Nanobody substitutions against a Bacteroidota RelE/ParE family toxin

The binder covers a helical face and an adjoining strand on its target, the RelE/ParE family toxin of a type II toxin-antitoxin system from Bacteroidota. This surface mixes aliphatic, aromatic and charged side chains.

Target sequence: MELKIFWSQLAEDQLIDIFQAGVKIAKKIVTDIVDKTIDIDKNPKIGQTEELLKDRKQEFRYLVSSNYKIIYYINLETQRIVIANVFDTRQNPEKLSETK

Starting nanobody (VHH) sequence: QVQLQESGGGLVQPGGSLRLSCAASGTILSSNMMGWYRQAPGKERELVASILSSGFPFYAESVEGRFTISRDNVKNTLYLQMNSLKPEDTAMYYCRDINYGSWGQGTQVTVSS

Folding the sequences together gives this model.
């Protein structure tokens, strides 16, 4: 049984926004974020539990790359690791509520 | 099951060009996040370029402006156009279906005078 990594539209849009900032470091940030997710399918519990979303049924976890939390969860019904939010930690933490 | 097969590698002089292809079966590339990685001798694999499900491309700084990732949905094939090649681009190049974590077997690119 093999889990697929699935990027939500929010997460993809966030990658585009980071990349389009137009500075050289932004490009490295995007590639590092993508690379950080490579092995989640083989070790789904590698990320820390996201306590700010603990009331959600998904049981969100996160990995950190640069100033970003890569918020994900495991959807066993669809056999997916869902990358739900690439959250810039410099923002107000309350905006994590936009994670679907 | 997803299967990926790279081709198009070879020996080329600095400043030359190559076009890598990655034929996919068992998946539909147009709906997946795909990437090209490379691994030089004694180094870790590194992401060179990726393309989102929407078609938006990302590039590593070291190759931006020289490499172009694209896909052909009719042929279910991912491409990497590599221009202005440098000796430091010498590596085994791998296609990856990032959604499935699947890798191809690789194609060698050697840039040497």
């Amino acid at each position: 049984m093999e889990l697929k990594i699935f990027w939500s539209q929010l997460a993809e849009d966030q990658l585009i926004d980071i990349f389009q900032a137009g500075v050289k470091i932004a490009k490295k940030i995007v590639t590092d974020i993508v690379d950080k997710t490579i092995d989640i399918d083989k070790n789904p519990k590698i990320g820390q539990t996201e306590e700010l979303l603990k009331d959600r049924k998904q049981e969100f976890r996160y990995l950190v790359s640069s100033n970003y939390k890569i918020i994900y969860y495991i959807n066993l019904e669809t056999q997916r690791i869902v990358i739900a939010n690439v959250f810039d930690t410099r923002q107000n933490p309350e905006k994590l509520s936009e994670t679907k | 099951q997803v299967q990926l097969q790279e081709s198009g590698g070879g020996l080329v002089q600095p400043g030359g060009s190559l076009r890598l292809s990655c034929a996919a079966s068992g998946t539909i590339l147009s709906s997946n996040m795909m990437g090209w990685y490379r691994q030089a001798p004694g180094k870790e694999r590194e992401l060179v370029a990726s393309i989102l499900s929407s078609g938006f491309p990302f590039y590593a700084e070291s190759v931006e402006g020289r490499f172009t990732i694209s896909r052909d949905n009719v042929k279910n094939t991912l491409y990497l156009q590599m221009n202005s090649l440098k000796p430091e681009d010498t590596a085994m190049y791998y296609c990856r279906d990032i959604n499935y974590g699947s890798w191809g077997q690789g194609t060698q690119v050697t840039v040497s005078s």

Every structure and effect on binding here is a computed estimate, presumably reasonable but never measured. Numbering is sequential along each chain and follows no antibody scheme. Each design is made from the best one so far, the incumbent. The first incumbent is the starting nanobody, which the prediction cannot place reliably on the target.

Design 1. F58Y/Y100L, compared with the incumbent, is predicted to reduce affinity for the target. The substitutions add a hydroxyl to a ring in CDR2 and replace a ring in CDR3 with an aliphatic side chain. Neither version has a dependable placement, so contacts cannot explain the loss.

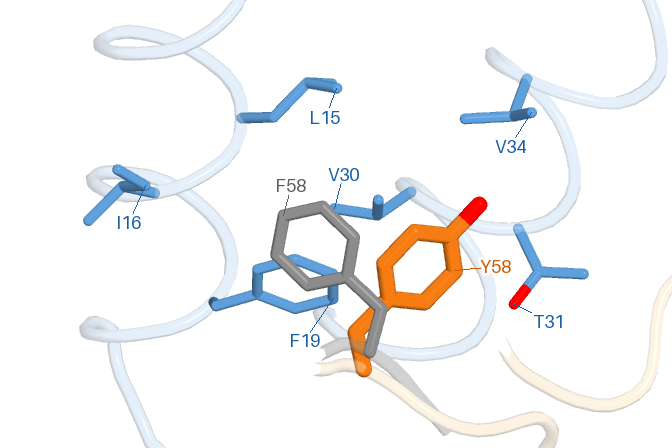
F58Y, with the old side chain in gray and the new one in orange, beside target L15, F19, V30 and V34 in blue. Only one of the repeated predictions is pictured each time, with dashes for its possible hydrogen bonds; the discussion ignores those that don't recur across predictions.

Design 2. Relative to the incumbent, M33I/F56N/N99S seems to disfavor complex formation in the prediction. CDR1 acquires a branched side chain, CDR2 trades a ring for a polar amide, and a polar CDR3 residue shortens. The binder's position remains uncertain, leaving the cause open.

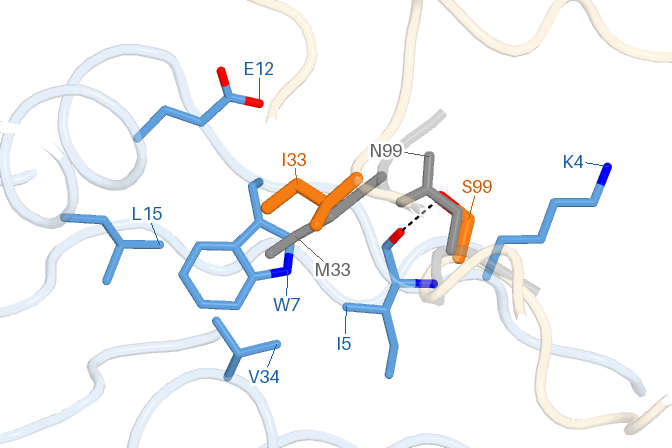
N99S and M33I with target K4, I5, W7, E12, L15 and V34.

Design 3. The S53V variant roughly keeps its predicted affinity. A small hydrophobic side chain replaces a hydroxyl-bearing one in CDR2, with no trustworthy contacts before or after. The starting nanobody remains the incumbent.

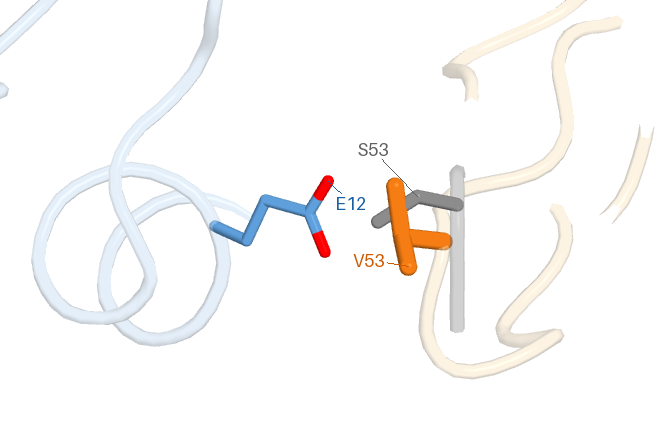
S53V beside target E12.

Design 4. According to the prediction, F58I/I98F makes the binder far better at holding the target. A well-defined complex appears, with I58 in CDR2 against target L15, F19 and V30, and F98 in CDR3 against target V34 and I38. The new shapes plausibly fit this hydrophobic helical face and shield it from water, although neither can be credited alone. Both substitutions are carried forward.

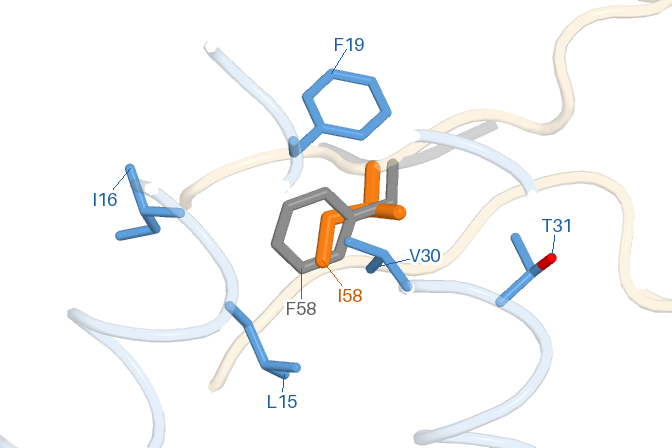
F58I among target L15, I16, F19, V30 and T31.

Design 5. L52I/I58L/F98V makes predicted binding much weaker. In the incumbent, L52 in CDR2 rests against target E12 and I16, while binder I58 and F98 cover the hydrophobic face. The variant has no reliable placement and is dropped. All three replacements are hydrophobic, which suggests that size and branching matter too.

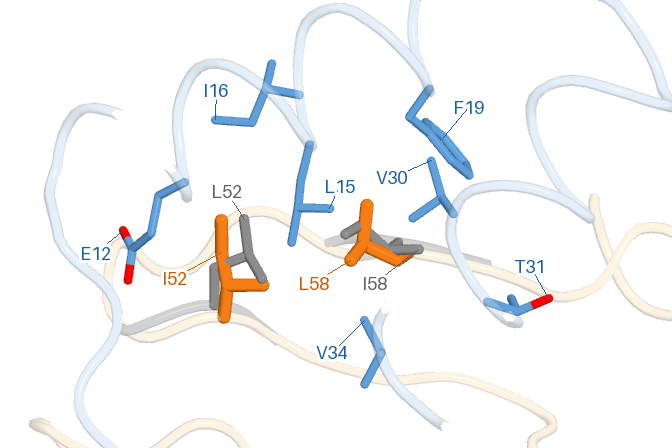
I58L and L52I with target E12, L15, I16, F19 and V30.

Design 6. F56I/I58F/R96K is likely a setback. Binder position 56 in CDR2 keeps target I16 but loses target F19 and Q20, while the restored F58 meets the same residues as I58. In CDR3, K96 only grazes target I38 and lacks arginine's hydrogen bond to its backbone. Binder W103 gains contact with that isoleucine as F98 loses it, and binder Y59 leaves target F19. Thinner coverage of the helices may account for the result.

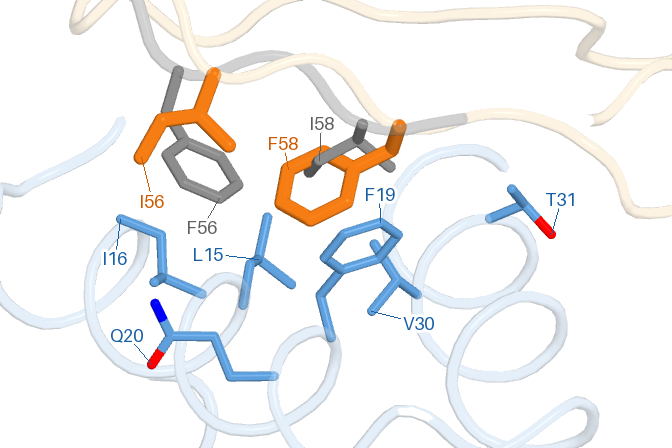
I58F and F56I with target L15, I16, F19, Q20 and V30.

Design 7. S53D/F56L/Y59N is predicted to reduce affinity sharply compared with the incumbent. Beforehand, binder S53 hydrogen-bonds to target E12, and the rings of binder F56 and Y59 both meet target F19. Afterwards the complex is poorly defined. Aspartate could repel the glutamate, and removing two rings could cost nonpolar contact, but these effects cannot be separated.

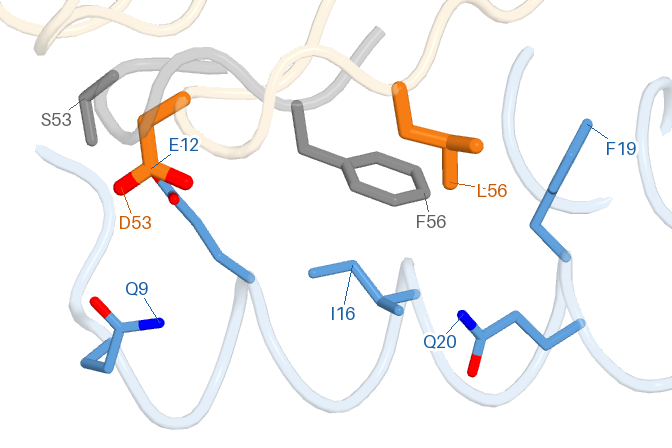
F56L and S53D with target Q9, E12, I16, F19 and Q20.

Design 8. Relative to the incumbent, M33Q seems to disfavor the modelled complex. Methionine in CDR1 spans target W7 and V34, whereas glutamine keeps only the tryptophan. Binder F98 also loses target I38. The two side chains are similar in length, so the polar amide is probably a poorer match for this nonpolar site.

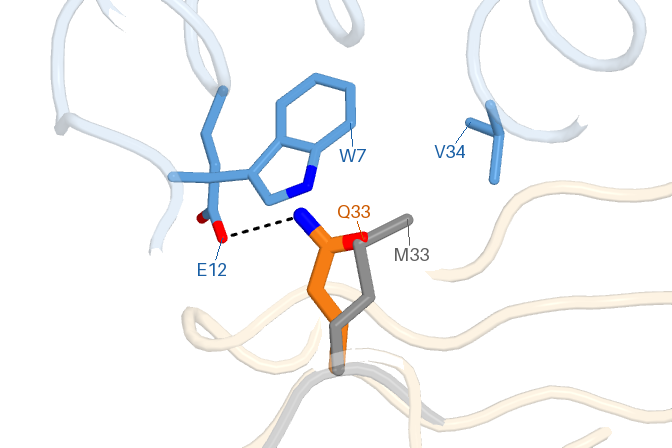
M33Q with target W7, E12 and V34.

Design 9. The I58P variant loses much of its predicted affinity. Isoleucine's contacts with target L15, F19 and V30 give way to an uncertain placement of the whole binder. Proline has less reach, restricts the backbone and lacks an amide hydrogen, so it may disturb both the packing and the shape of CDR2.

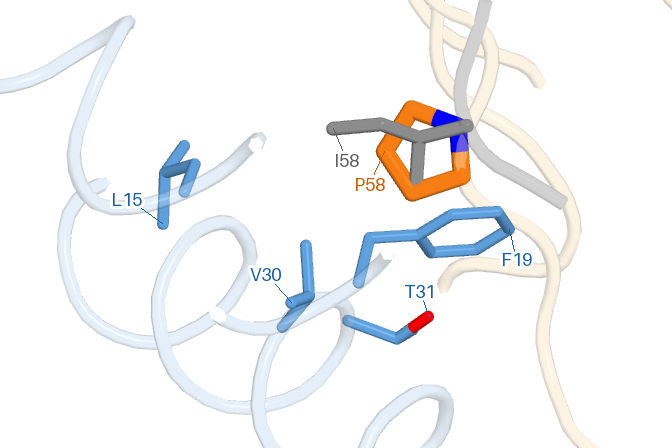
I58P with target L15, F19, V30 and T31.

Design 10. According to the prediction, Y59W gives the binder a far better hold on the target. Tryptophan keeps tyrosine's contact with target F19 and also reaches target K27. Its larger ring system plausibly covers both the phenyl ring and the aliphatic part of the lysine. The gain comes even though binder L52 loses target E12 and binder I58 loses target L15. This design becomes the incumbent.

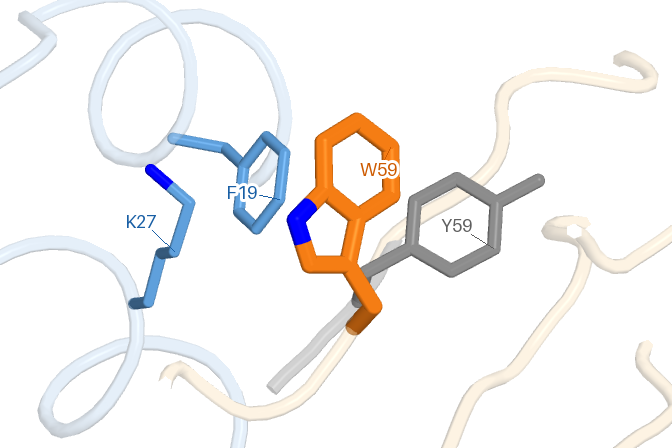
Y59W with target F19 and K27.

Design 11. M33V/S54A/R96L makes computed binding weaker. Binder V33 touches target W7 but misses target V34, as glutamine does. A54 in CDR2 loses the backbone hydrogen bond to target E12. Binder L96 still lies against target I38, now joined by binder W103, but its side chain cannot donate arginine's hydrogen bond. Any of these losses could contribute.

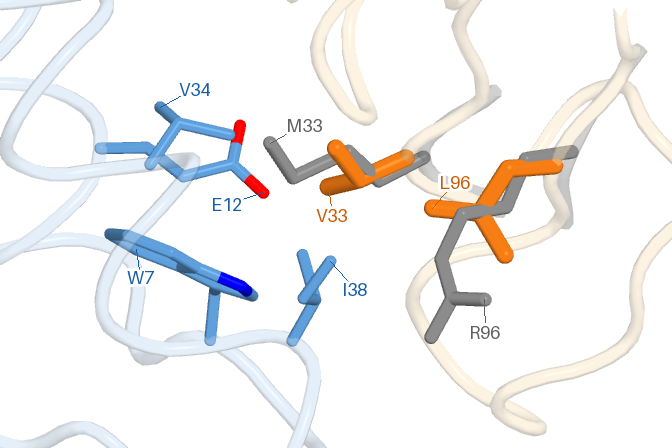
M33V and R96L with target W7, E12, V34 and I38.

Design 12. L52T/I58P is likely a major setback. The incumbent sets L52 against target L15 and I16, and its I58 against target F19 and V30, while the variant cannot be placed with confidence. Proline alone has a similar effect in design 9, so little can be concluded about the threonine.

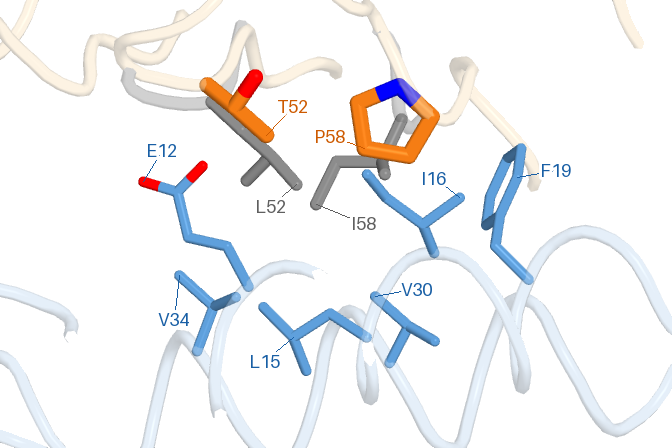
I58P and L52T, laid onto the earlier design's pose, with target E12, L15, I16, F19 and V30.

Design 13. L52V/F56W/Y100S, compared with the incumbent, is predicted to reduce affinity greatly. Binder V52 meets target E12 in place of L15 and I16, and binder W56, despite its size, misses target F19. In CDR3, Y100 lies along target K4 and hydrogen-bonds to it, whereas S100 only brushes target K4 and D41. Binder S54 also loses its bond to target E12, and binder W103 replaces F98 at target I38. The damage appears to be spread across both loops.

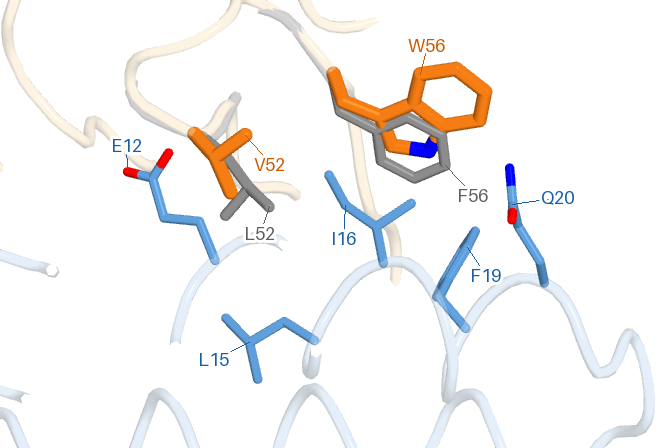
F56W and L52V with target E12, L15, I16, F19 and Q20.

Design 14. Relative to the incumbent, I58L/R96K/Y100I seems to disfavor complex formation in the prediction. Binder L58 retains target F19 and V30, but binder K96 touches target I38 without a hydrogen bond, and binder I100 makes no lasting contact. Bonds from binder S54 to target E12 and from binder N99 to target I5 also disappear. New contacts from binder N32 to target F6 and W7, and from binder L52 to target E12, apparently do not compensate.

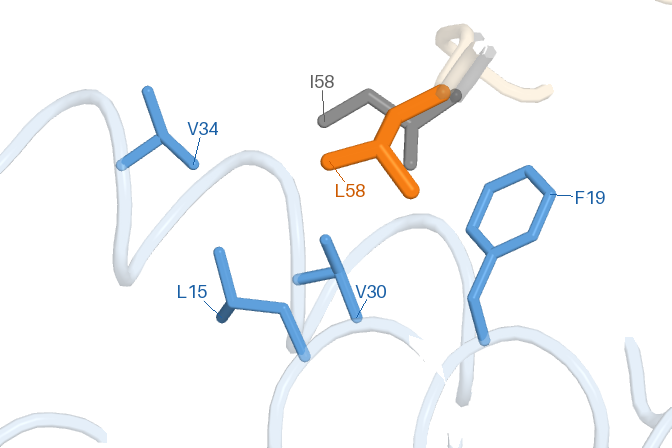
I58L with target L15, F19, V30 and V34.

Design 15. The S54F/I58M variant loses a great deal of predicted affinity. Binder F54 hardly reaches target E12, and the backbone hydrogen bond there is gone. Binder M58 keeps isoleucine's partners and adds target L15, while binder L52 regains target E12. A bulky ring may suit the glutamate's surroundings poorly, but the contacts do not fully explain so large a loss.

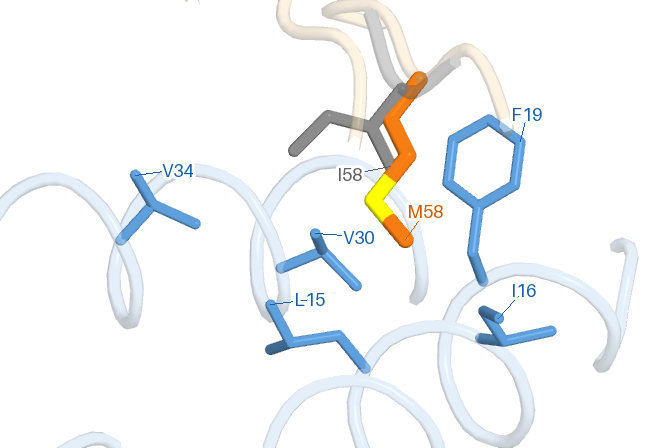
I58M with target L15, I16, F19, V30 and V34.

Design 16. According to the prediction, F56L/R96D makes the binder far worse at holding the target. The incumbent's F56 covers target I16, F19 and Q20, and its R96 bonds to the backbone of target I38. No dependable complex remains in the variant. Leucine lacks the flat ring, and aspartate replaces a hydrogen-bond donor with a negative charge that target D35 and D41 might repel.

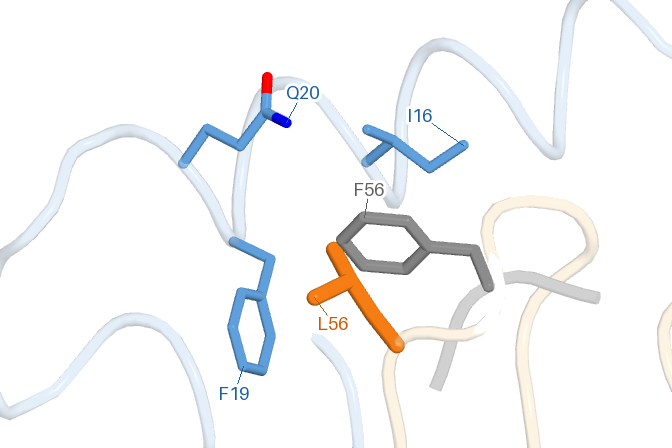
F56L with target I16, F19 and Q20.

Design 17. S53V/N99T/G101S makes predicted binding stronger. Binder V53 gives up serine's side-chain hydrogen bond to target E12 but keeps the backbone one, and binder L52 touches that glutamate again. Binder T99 keeps the backbone pairing with target I5, trading asparagine's additional bond for contact with target F6. Binder S101 hydrogen-bonds to target D41, where glycine has no stable contact. The new CDR3 contacts may drive the gain, although neither is tested alone. All three substitutions are carried forward.

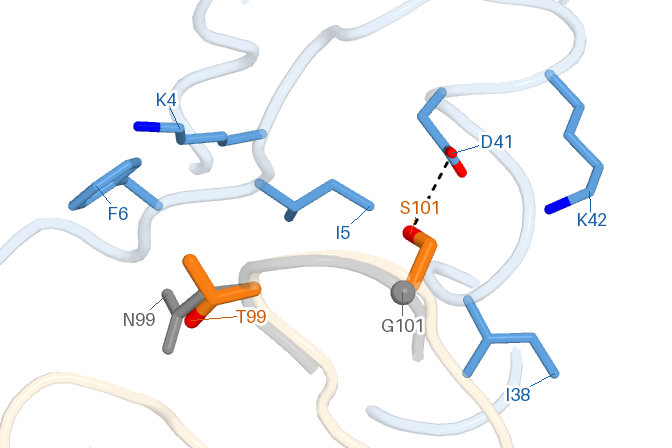
N99T and G101S with target K4, I5, F6, I38, D41 and K42.

Design 18. F98W/Y100F is likely a setback. Binder W98 keeps target V34 and I38 and adds hydrogen bonds to target I5 and T37. Binder N32 gains target I5 and F6, and binder V53 settles against target E12. However, binder F100, lacking the hydroxyl, no longer holds target K4. Binder S54 loses its bonds to target E12, and binder Y37 leaves target I38. These losses seem to outweigh the additions, and the incumbent stands.

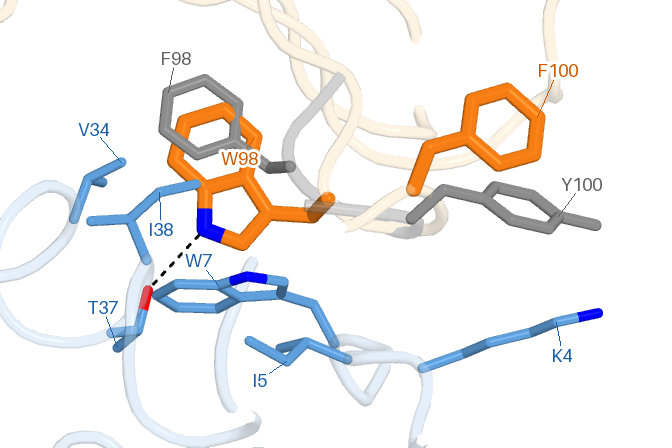
F98W and Y100F with target K4, I5, W7, V34, T37 and I38.

The best overall is design 17, which carries S53V/F58I/Y59W/I98F/N99T/G101S. It has a confidently modelled interface and is predicted to bind far better than the starting nanobody.

Final sequence: QVQLQESGGGLVQPGGSLRLSCAASGTILSSNMMGWYRQAPGKERELVASILVSGFPIWAESVEGRFTISRDNVKNTLYLQMNSLKPEDTAMYYCRDFTYSSWGQGTQVTVSS

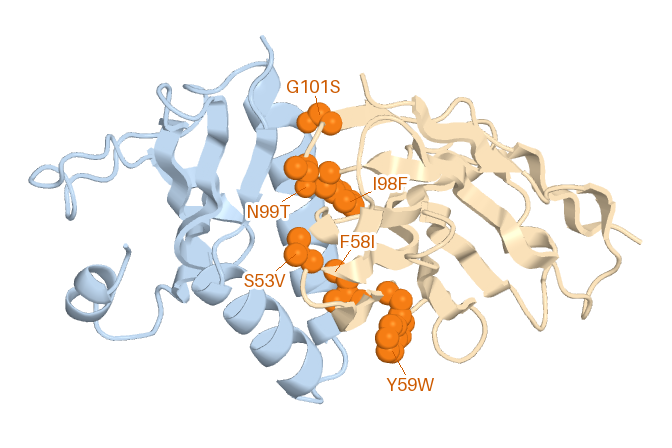
The whole final complex, with the target in pale blue, the binder in pale orange and the side chains that differ from the start as orange spheres.

The predictions favor a binder that covers the target's helical face with closely fitting hydrophobic side chains. Binder I58 sits on target F19 and V30, binder F98 on target V34 and I38, and binder L52 and F56 around target I16. Single substitutions give the clearest evidence, favoring tryptophan over tyrosine at binder position 59, methionine over glutamine at 33, and isoleucine over proline at 58. The framework adds contacts that no substitution tests directly: Y37 with target D35 and I38, L47 with target T31 and V34, and E61 and E64 with target K27, the latter through a salt bridge.

Around this core, the predictions favor hydrogen bonds. Small residues at binder positions 53 and 54 engage target E12, arginine at 96 reaches the backbone of target I38, threonine at 99 pairs through its backbone with target I5, tyrosine at 100 holds target K4, and serine at 101 meets target D41. Designs fare worse when they put aspartate at binder position 53 or 96, put a ring at 54, or replace binder L52, F56, R96, F98 or Y100, even with similar residues. Those changes occur only in combinations, so each is a less certain warning than proline at 58 or glutamine at 33.